The target was the immunity protein Imm1 from Pseudomonadota: MSDVIFVVETEERALTVYPGEAEAVAYCEGLDVEAAVWLFWASDGSPLQPEFTIPNTRGGFIVGNGTYHLVPAAPDHHAPLSEALDEILRLEPNPFFGSLGDIRTHLRRDAG

The starting binder was a 121-residue nanobody: QWQLVESGGGLVQAGGSLRLSCTASGFTETINYMGWYRQTAGNEREWVAFIDTDGDARYADSVEGRFTISRDNAKNTVYLQMNSLKPEDTAVYYCAAFQITSRPRPYDNYWGQGTPVTVSS

Co-folded model of the target and the binder:
Amino acid sequence: MSDVIFVVETEERALTVYPGEAEAVAYCEGLDVEAAVWLFWASDGSPLQPEFTIPNTRGGFIVGNGTYHLVPAAPDHHAPLSEALDEILRLEPNPFFGSLGDIRTHLRRDAG
Amino acid sequence: QWQLVESGGGLVQAGGSLRLSCTASGFTETINYMGWYRQTAGNEREWVAFIDTDGDARYADSVEGRFTISRDNAKNTVYLQMNSLKPEDTAVYYCAAFQITSRPRPYDNYWGQGTPVTVSS
């Protein structure tokens, strides 16, 4: 129930909420993830980063998405969601949260 | 063609109860998430409650403990039991559905036409 993944598209600063890692990873292709198009957080707002098991392919005339899963981010990779929310412009419609304010309240409960 | 049909809205005194229903038809698959938004004049739609196919439910803080969402997958119907109603619950209630998709978007979302609820003091 509470194992959602928070995902931000970094250029538009739009937040989306997925029901789990499998759904988030399926939507966010490995090449885009490596290009820092997407940032990830666990349900408690702790940052996640990709760990590739099959690397992206970038050779000659061939490009292909690798395979990755999400792990806790290195300390300096990106900020916790509680801080990152200040930079987010909108929340995409989703079945879990109605507003960015609702997410901030959710994160404060986990912190407290 | 798909439809979301709401019913059960009306006028009720504060402290009373209403039960909303929303039936989905014309979808080729079971809908991942069904639930409710509500809207008052001059304001954006407010997320209220959602339930998945396994019966896992989530509620907005303003309704938790008073409202209960439930689902009958065989009938593609979601119910919102609204108890201990307050005048601030007065709104048009919209059935909503979210279907997990492949790209280009994370969800297809669908909306009903709305059913008005008035809670008098």

The site centered on an Imm1 loop running from P93 to G98. Nanobody residues Y33, W47, F50, R58, F98 and Y107 gathered around it, while CDR3, the third binding loop, also reached the target's V17 and Y18 on a strand and Y27 on a helix. Numbering is sequential along each chain, not by an antibody scheme. All structures and binding effects here are computed estimates that only experiments could confirm. Each mutant was built on and compared with the best design so far, called the working design.

The first mutant, Y33R, A57R, R58W and Y107F, was predicted to engage Imm1 far less well. It replaced a ring lying against the target's P95 and F96 with a charged chain, and removed the arginine that hydrogen-bonded to F96's backbone. No reliable pose emerged, so the new contacts were unknown.

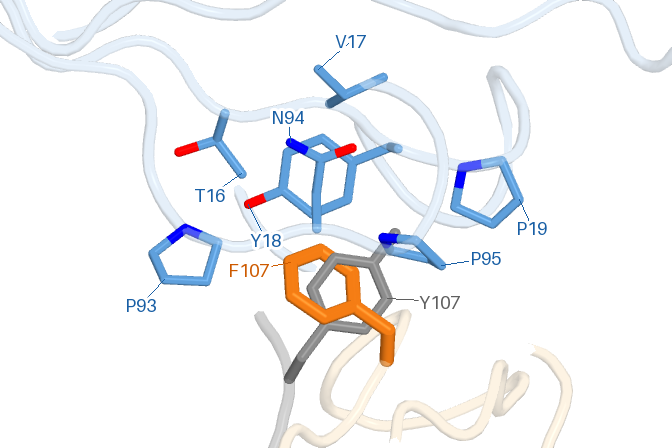
Y107F near Imm1 V17, N94 and P95, with the old side chain gray, the new one orange and target residues blue. Here and below, any dashes link polar atoms that lie close in one sampled model; the discussion ignores those that don't recur across predictions.

Y33P with Y107I also fell far below the working design in the predictions, and could not be placed with confidence. Both tyrosines had touched the target's P95, and Y107 had hydrogen-bonded to the backbone of Imm1 V17. Aromatic rings stack well against proline, so losing them may have undermined the grip on the loop.

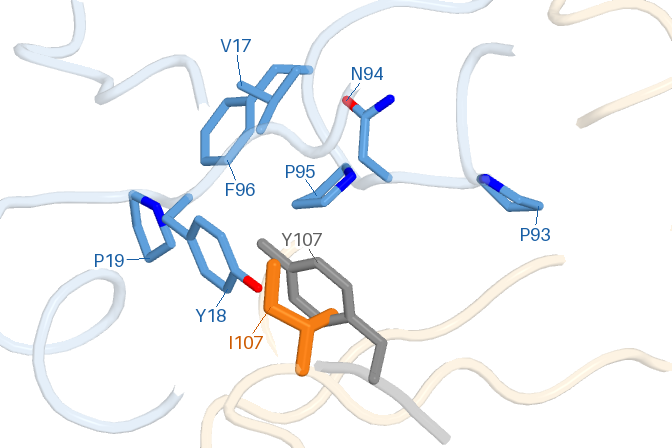
Y107I beside Imm1 V17, N94 and P95.

R103G with D108G yielded a binder computed to be about equivalent, and the working design stayed as it was. R103 had rested against the target's Y27 and hydrogen-bonded to its backbone, whereas glycine only grazed it. Binder position 108 had no steady contact either way. The arginine's bond therefore seemed dispensable here.

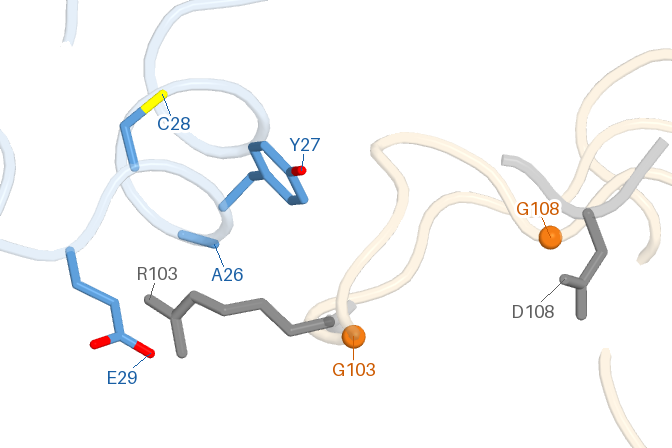
R103G and D108G, shown with Imm1 A26 through E29.

The predicted effect of F50L with R58N was strongly detrimental. F50 had covered the target's P95, and R58 had engaged neighboring F96. Shrinking both may have left that loop poorly supported, but there was no dependable pose to show it.

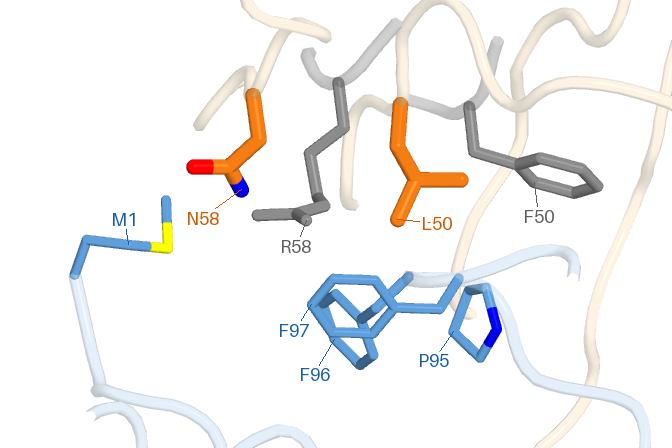
R58N and F50L near Imm1 M1, P95 and F96.

When the binder took on F50L, R58Q, F98L and Y107G, its expected engagement was severely impaired, with no clear binding position. The rings at 50, 98 and 107 had all met the target's P95. Leucine kept the hydrophobic character without the flat face, and glycine offered neither.

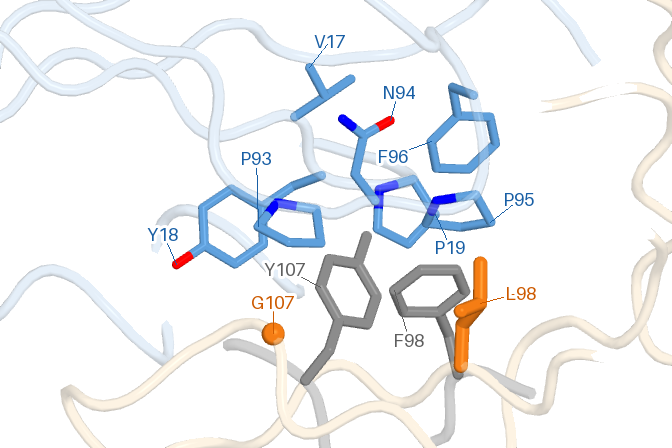
Y107G and F98L laid onto the earlier design's pose, near Imm1 V17 and P93 through F96.

F98S with R103N was predicted to underperform the working design by a wide margin, and its pose was uncertain. F98 had lain along the target's P93, N94 and P95. Since an earlier mutant had tolerated losing R103, the small, polar serine was the likelier cause, though it was not tested alone.

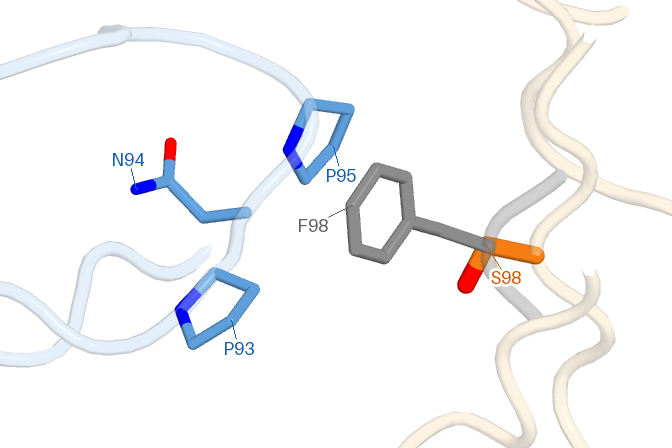
F98S laid onto the earlier design's pose beside Imm1 P93, N94 and P95.

Y33N, F50S, R103N and R105N together yielded a far looser predicted binder. Small polar groups replaced rings around the target's P95 and arginines near its Y27. That probably sacrificed contact surface, but the modelled complex was too uncertain to say where it mattered.

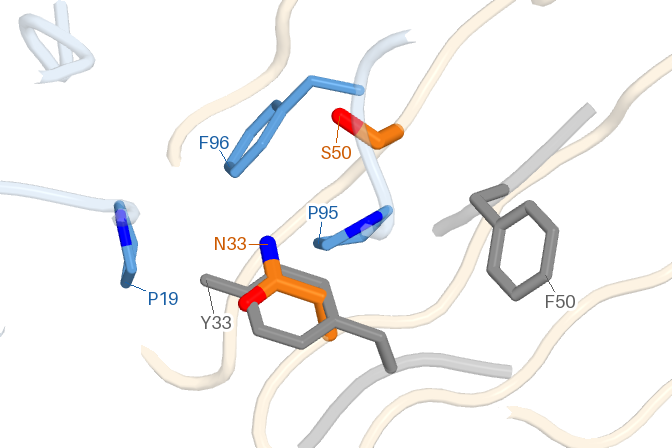
Y33N and F50S near Imm1 P19, P95 and F96.

The computed effect of F98V with P106D was also very unfavorable, leaving no trustworthy pose. Valine had less surface to offer the target's P93 to P95 stretch. P106 had nestled against Imm1 T16, Y18 and Y27, where aspartate would plausibly pay a price for burying its charge.

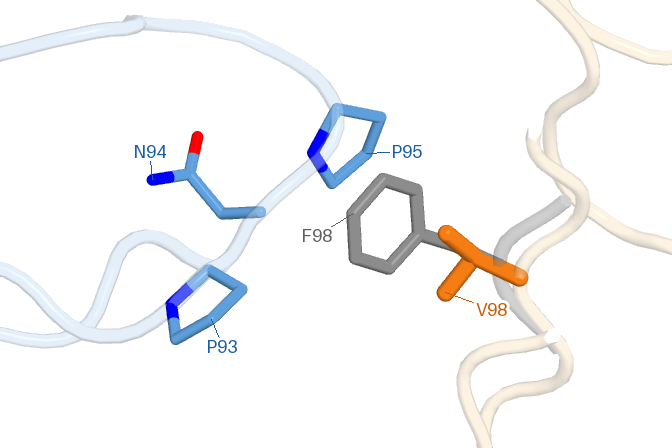
F98V laid onto the earlier design's pose next to Imm1 P93, N94 and P95.

With F50S and P106Y, predicted engagement was enhanced, and this mutant became the working design. Serine exchanged packing against the target's P95 for a hydrogen bond to its backbone. Y106 kept contact with Imm1 Y18 and Y27 and reached E23 in place of T16. The binder's Y37 also bonded to the backbone of the target's N94 and P95, while its W47 lost some packing and R58 lost its hydrogen bond. Either mutation, or both, could have supplied the gain.

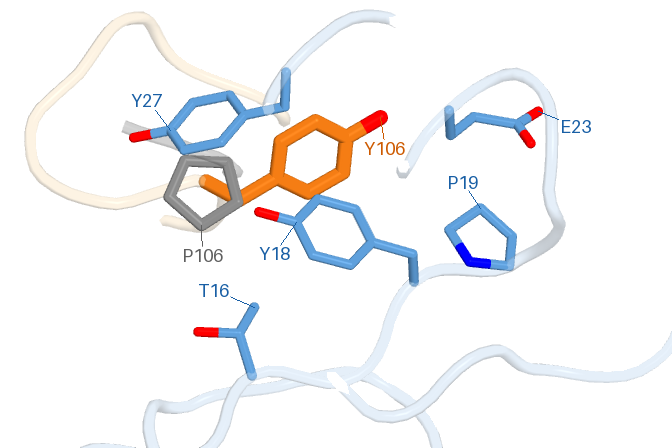
P106Y among Imm1 T16, Y18, E23 and Y27.

N32D, R58N, Y106P and N109L outperformed that design in the predictions, and all were carried forward. N58 touched the target's M1 as well as F96, and the restored proline traded Imm1 E23 for T16. L109 only brushed the target's P93, where asparagine had packed, and binder position 32 still made no steady contact. The pose shifted, settling the binder's W47 and S50 against Imm1 P95 and breaking the bonds from Y37. These mixed changes did not single out a cause.

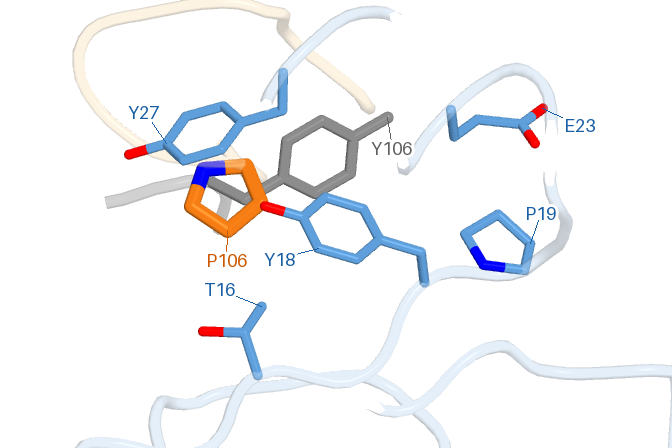
Y106P with Imm1 T16, Y18, E23 and Y27.

S102Y with P106F yielded a tighter predicted binder, which became the working design. S102 had scarcely reached the target's Y27, but tyrosine lay against E23 and A26 on the same helix. F106 spread across Imm1 Y18, P19, E23 and Y27. Broader aromatic coverage apparently outweighed the loss of a hydrogen bond from the binder's P104 backbone to the target's Y27.

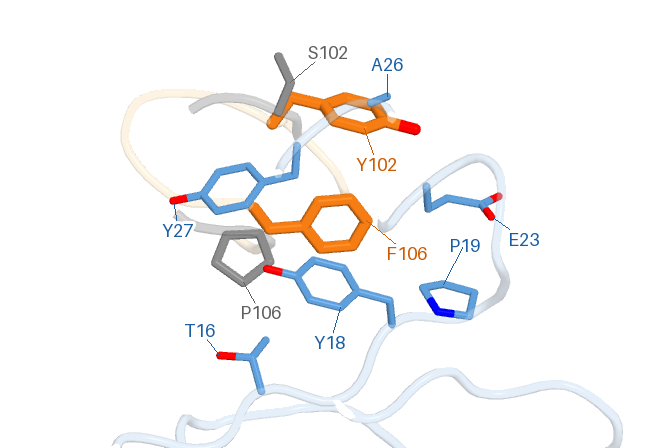
P106F and S102Y near Imm1 Y18, P19, E23, A26 and Y27.

The modelled effect of R103F with L109Y was detrimental. F103 lost the arginine's hold on the target's Y27 and found no steady replacement, although Y109 gained packing against Imm1 P93. Around the target loop, the binder's W47 and N58 lost contacts while its Y37 gained some. Because glycine had been tolerated at 103, this rearrangement may have mattered more than the missing arginine.

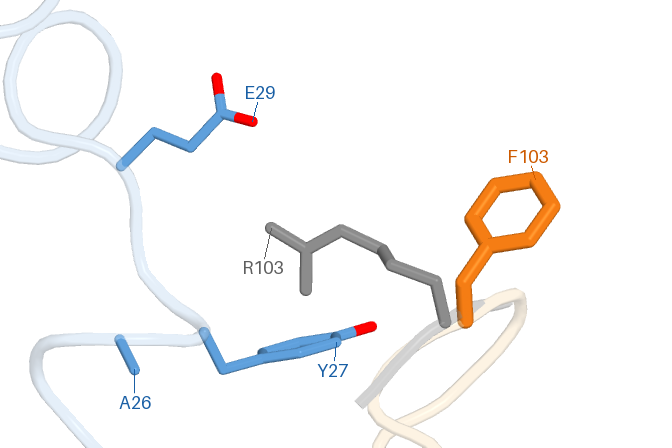
R103F beside Imm1 A26, Y27 and E29.

When the binder took on S50F and F106P, its expected engagement was preserved, so the working design was kept. F50 met the target's P95 as serine had. Proline gave up Imm1 P19 and E23 but regained T16, and the binder's P104 bonded to the target's Y27 again. With other small exchanges, gains and losses seemed to cancel.

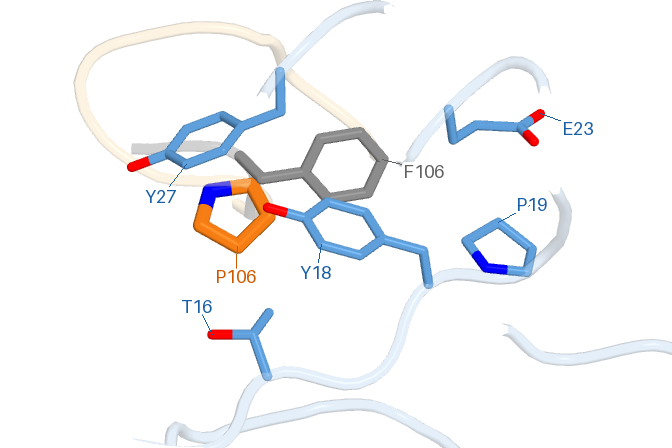
F106P among Imm1 T16, Y18, P19, E23 and Y27.

Y33T, N58I, R103V and Y107V were together predicted to trail the working design badly, with no convincing pose. The tyrosines had covered the target's N94, P95 and F96 between them, and short, branched side chains probably could not fill that space. The changes facing Imm1 M1 and Y27 may also have contributed.

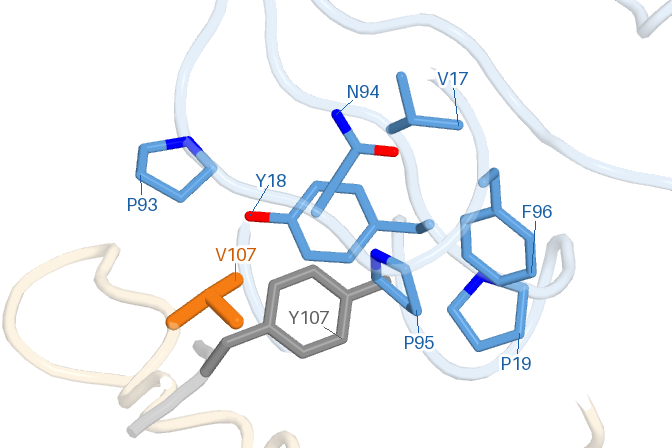
Y107V near Imm1 V17, N94 and P95.

S50V, I100L, R103Y and Y107H yielded a much weaker binder by computation, and its contacts could not be assigned. I100 had only skimmed the target's P19, whereas Y107 had linked the target's strand and loop. The smaller, more polar histidine may have failed to span that gap, but it was just one suspect.

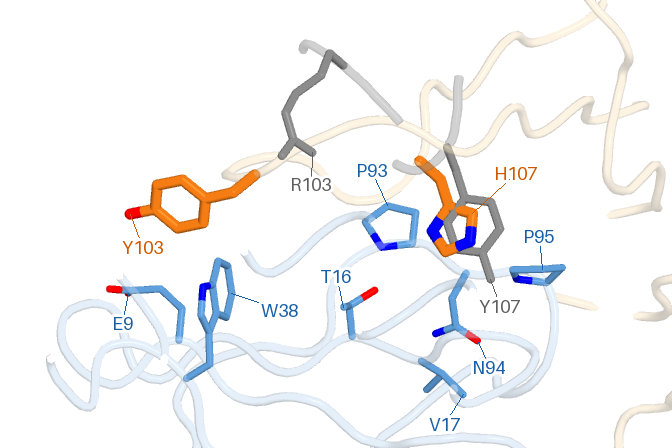
Y107H and R103Y, shown with Imm1 E9, V17, W38 and P95.

The predicted effect of Y33F, F98W, P104W and F106R was strongly detrimental. F33 and W98 retained their contacts with the target loop, while W104 found no steady partner. R106 left the patch around Imm1 Y18 and Y27 to form a salt bridge with E92, close to the like-charged R90. The binder's D61 also lost its hold on the target's D102 and T105. The salt bridge and new hydrogen bonds elsewhere apparently could not repay those losses.

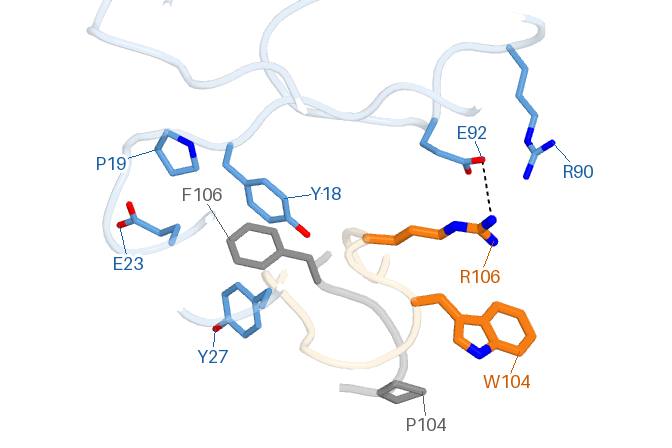
F106R and P104W with Imm1 Y18, Y27, R90 and E92.

With R105F and Y107L, engagement was predicted to be greatly impaired. Binder position 105 remained marginal, but L107 lost the hydrogen bond to the target's V17 and made only glancing contact with P93 through P95. The binder's Y102 also came away from Imm1 E23 and A26. Although the binder's D61 gained a salt bridge to the target's R109, it did not compensate, and losing the tyrosine at 107 looked the likelier cause.

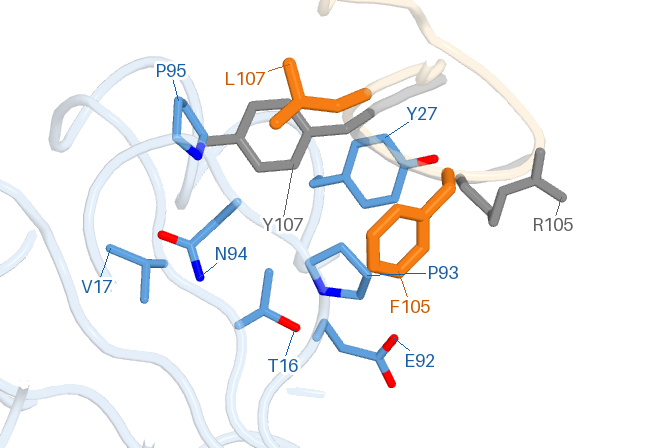
Y107L and R105F near Imm1 V17, Y27, N94 and P95.

The best design overall carried N32D, F50S, R58N, S102Y, P106F and N109L. It had a confidently modelled interface and was predicted to be far better than the start: QWQLVESGGGLVQAGGSLRLSCTASGFTETIDYMGWYRQTAGNEREWVASIDTDGDANYADSVEGRFTISRDNAKNTVYLQMNSLKPEDTAVYYCAAFQITYRPRFYDLYWGQGTPVTVSS

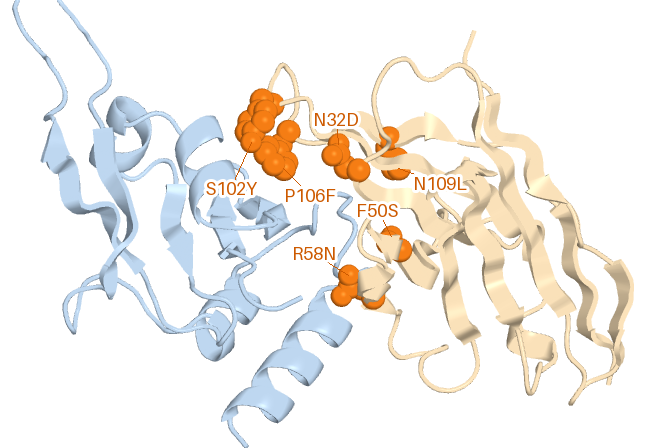
The final complex, with Imm1 pale blue, the nanobody pale orange and side chains that differ from the start as orange spheres.

Above all, the predictions favored an aromatic cradle for the Imm1 loop around P95, formed by the binder's Y33, W47, F98 and Y107, with Y107 also bonding to the backbone of the target's V17. Every mutant that changed 33, 98 or 107 fared far worse, though none changed one of them alone. The best design added Y102 and F106 against the target's helix and neighboring Y18, with N58 against Imm1 M1 and F96. Its framework supplied polar support, through D61 bonding to the target's T105 and E64 pairing with the target's R109.

There was some freedom: phenylalanine at binder position 50 with proline at 106 matched serine with phenylalanine, and R103 could become glycine alongside D108G. The predictions argued against shrinking the rings at 33, 98 and 107 and, more tentatively, against either charge at 106, where an uncharged ring appeared to suit Imm1 best.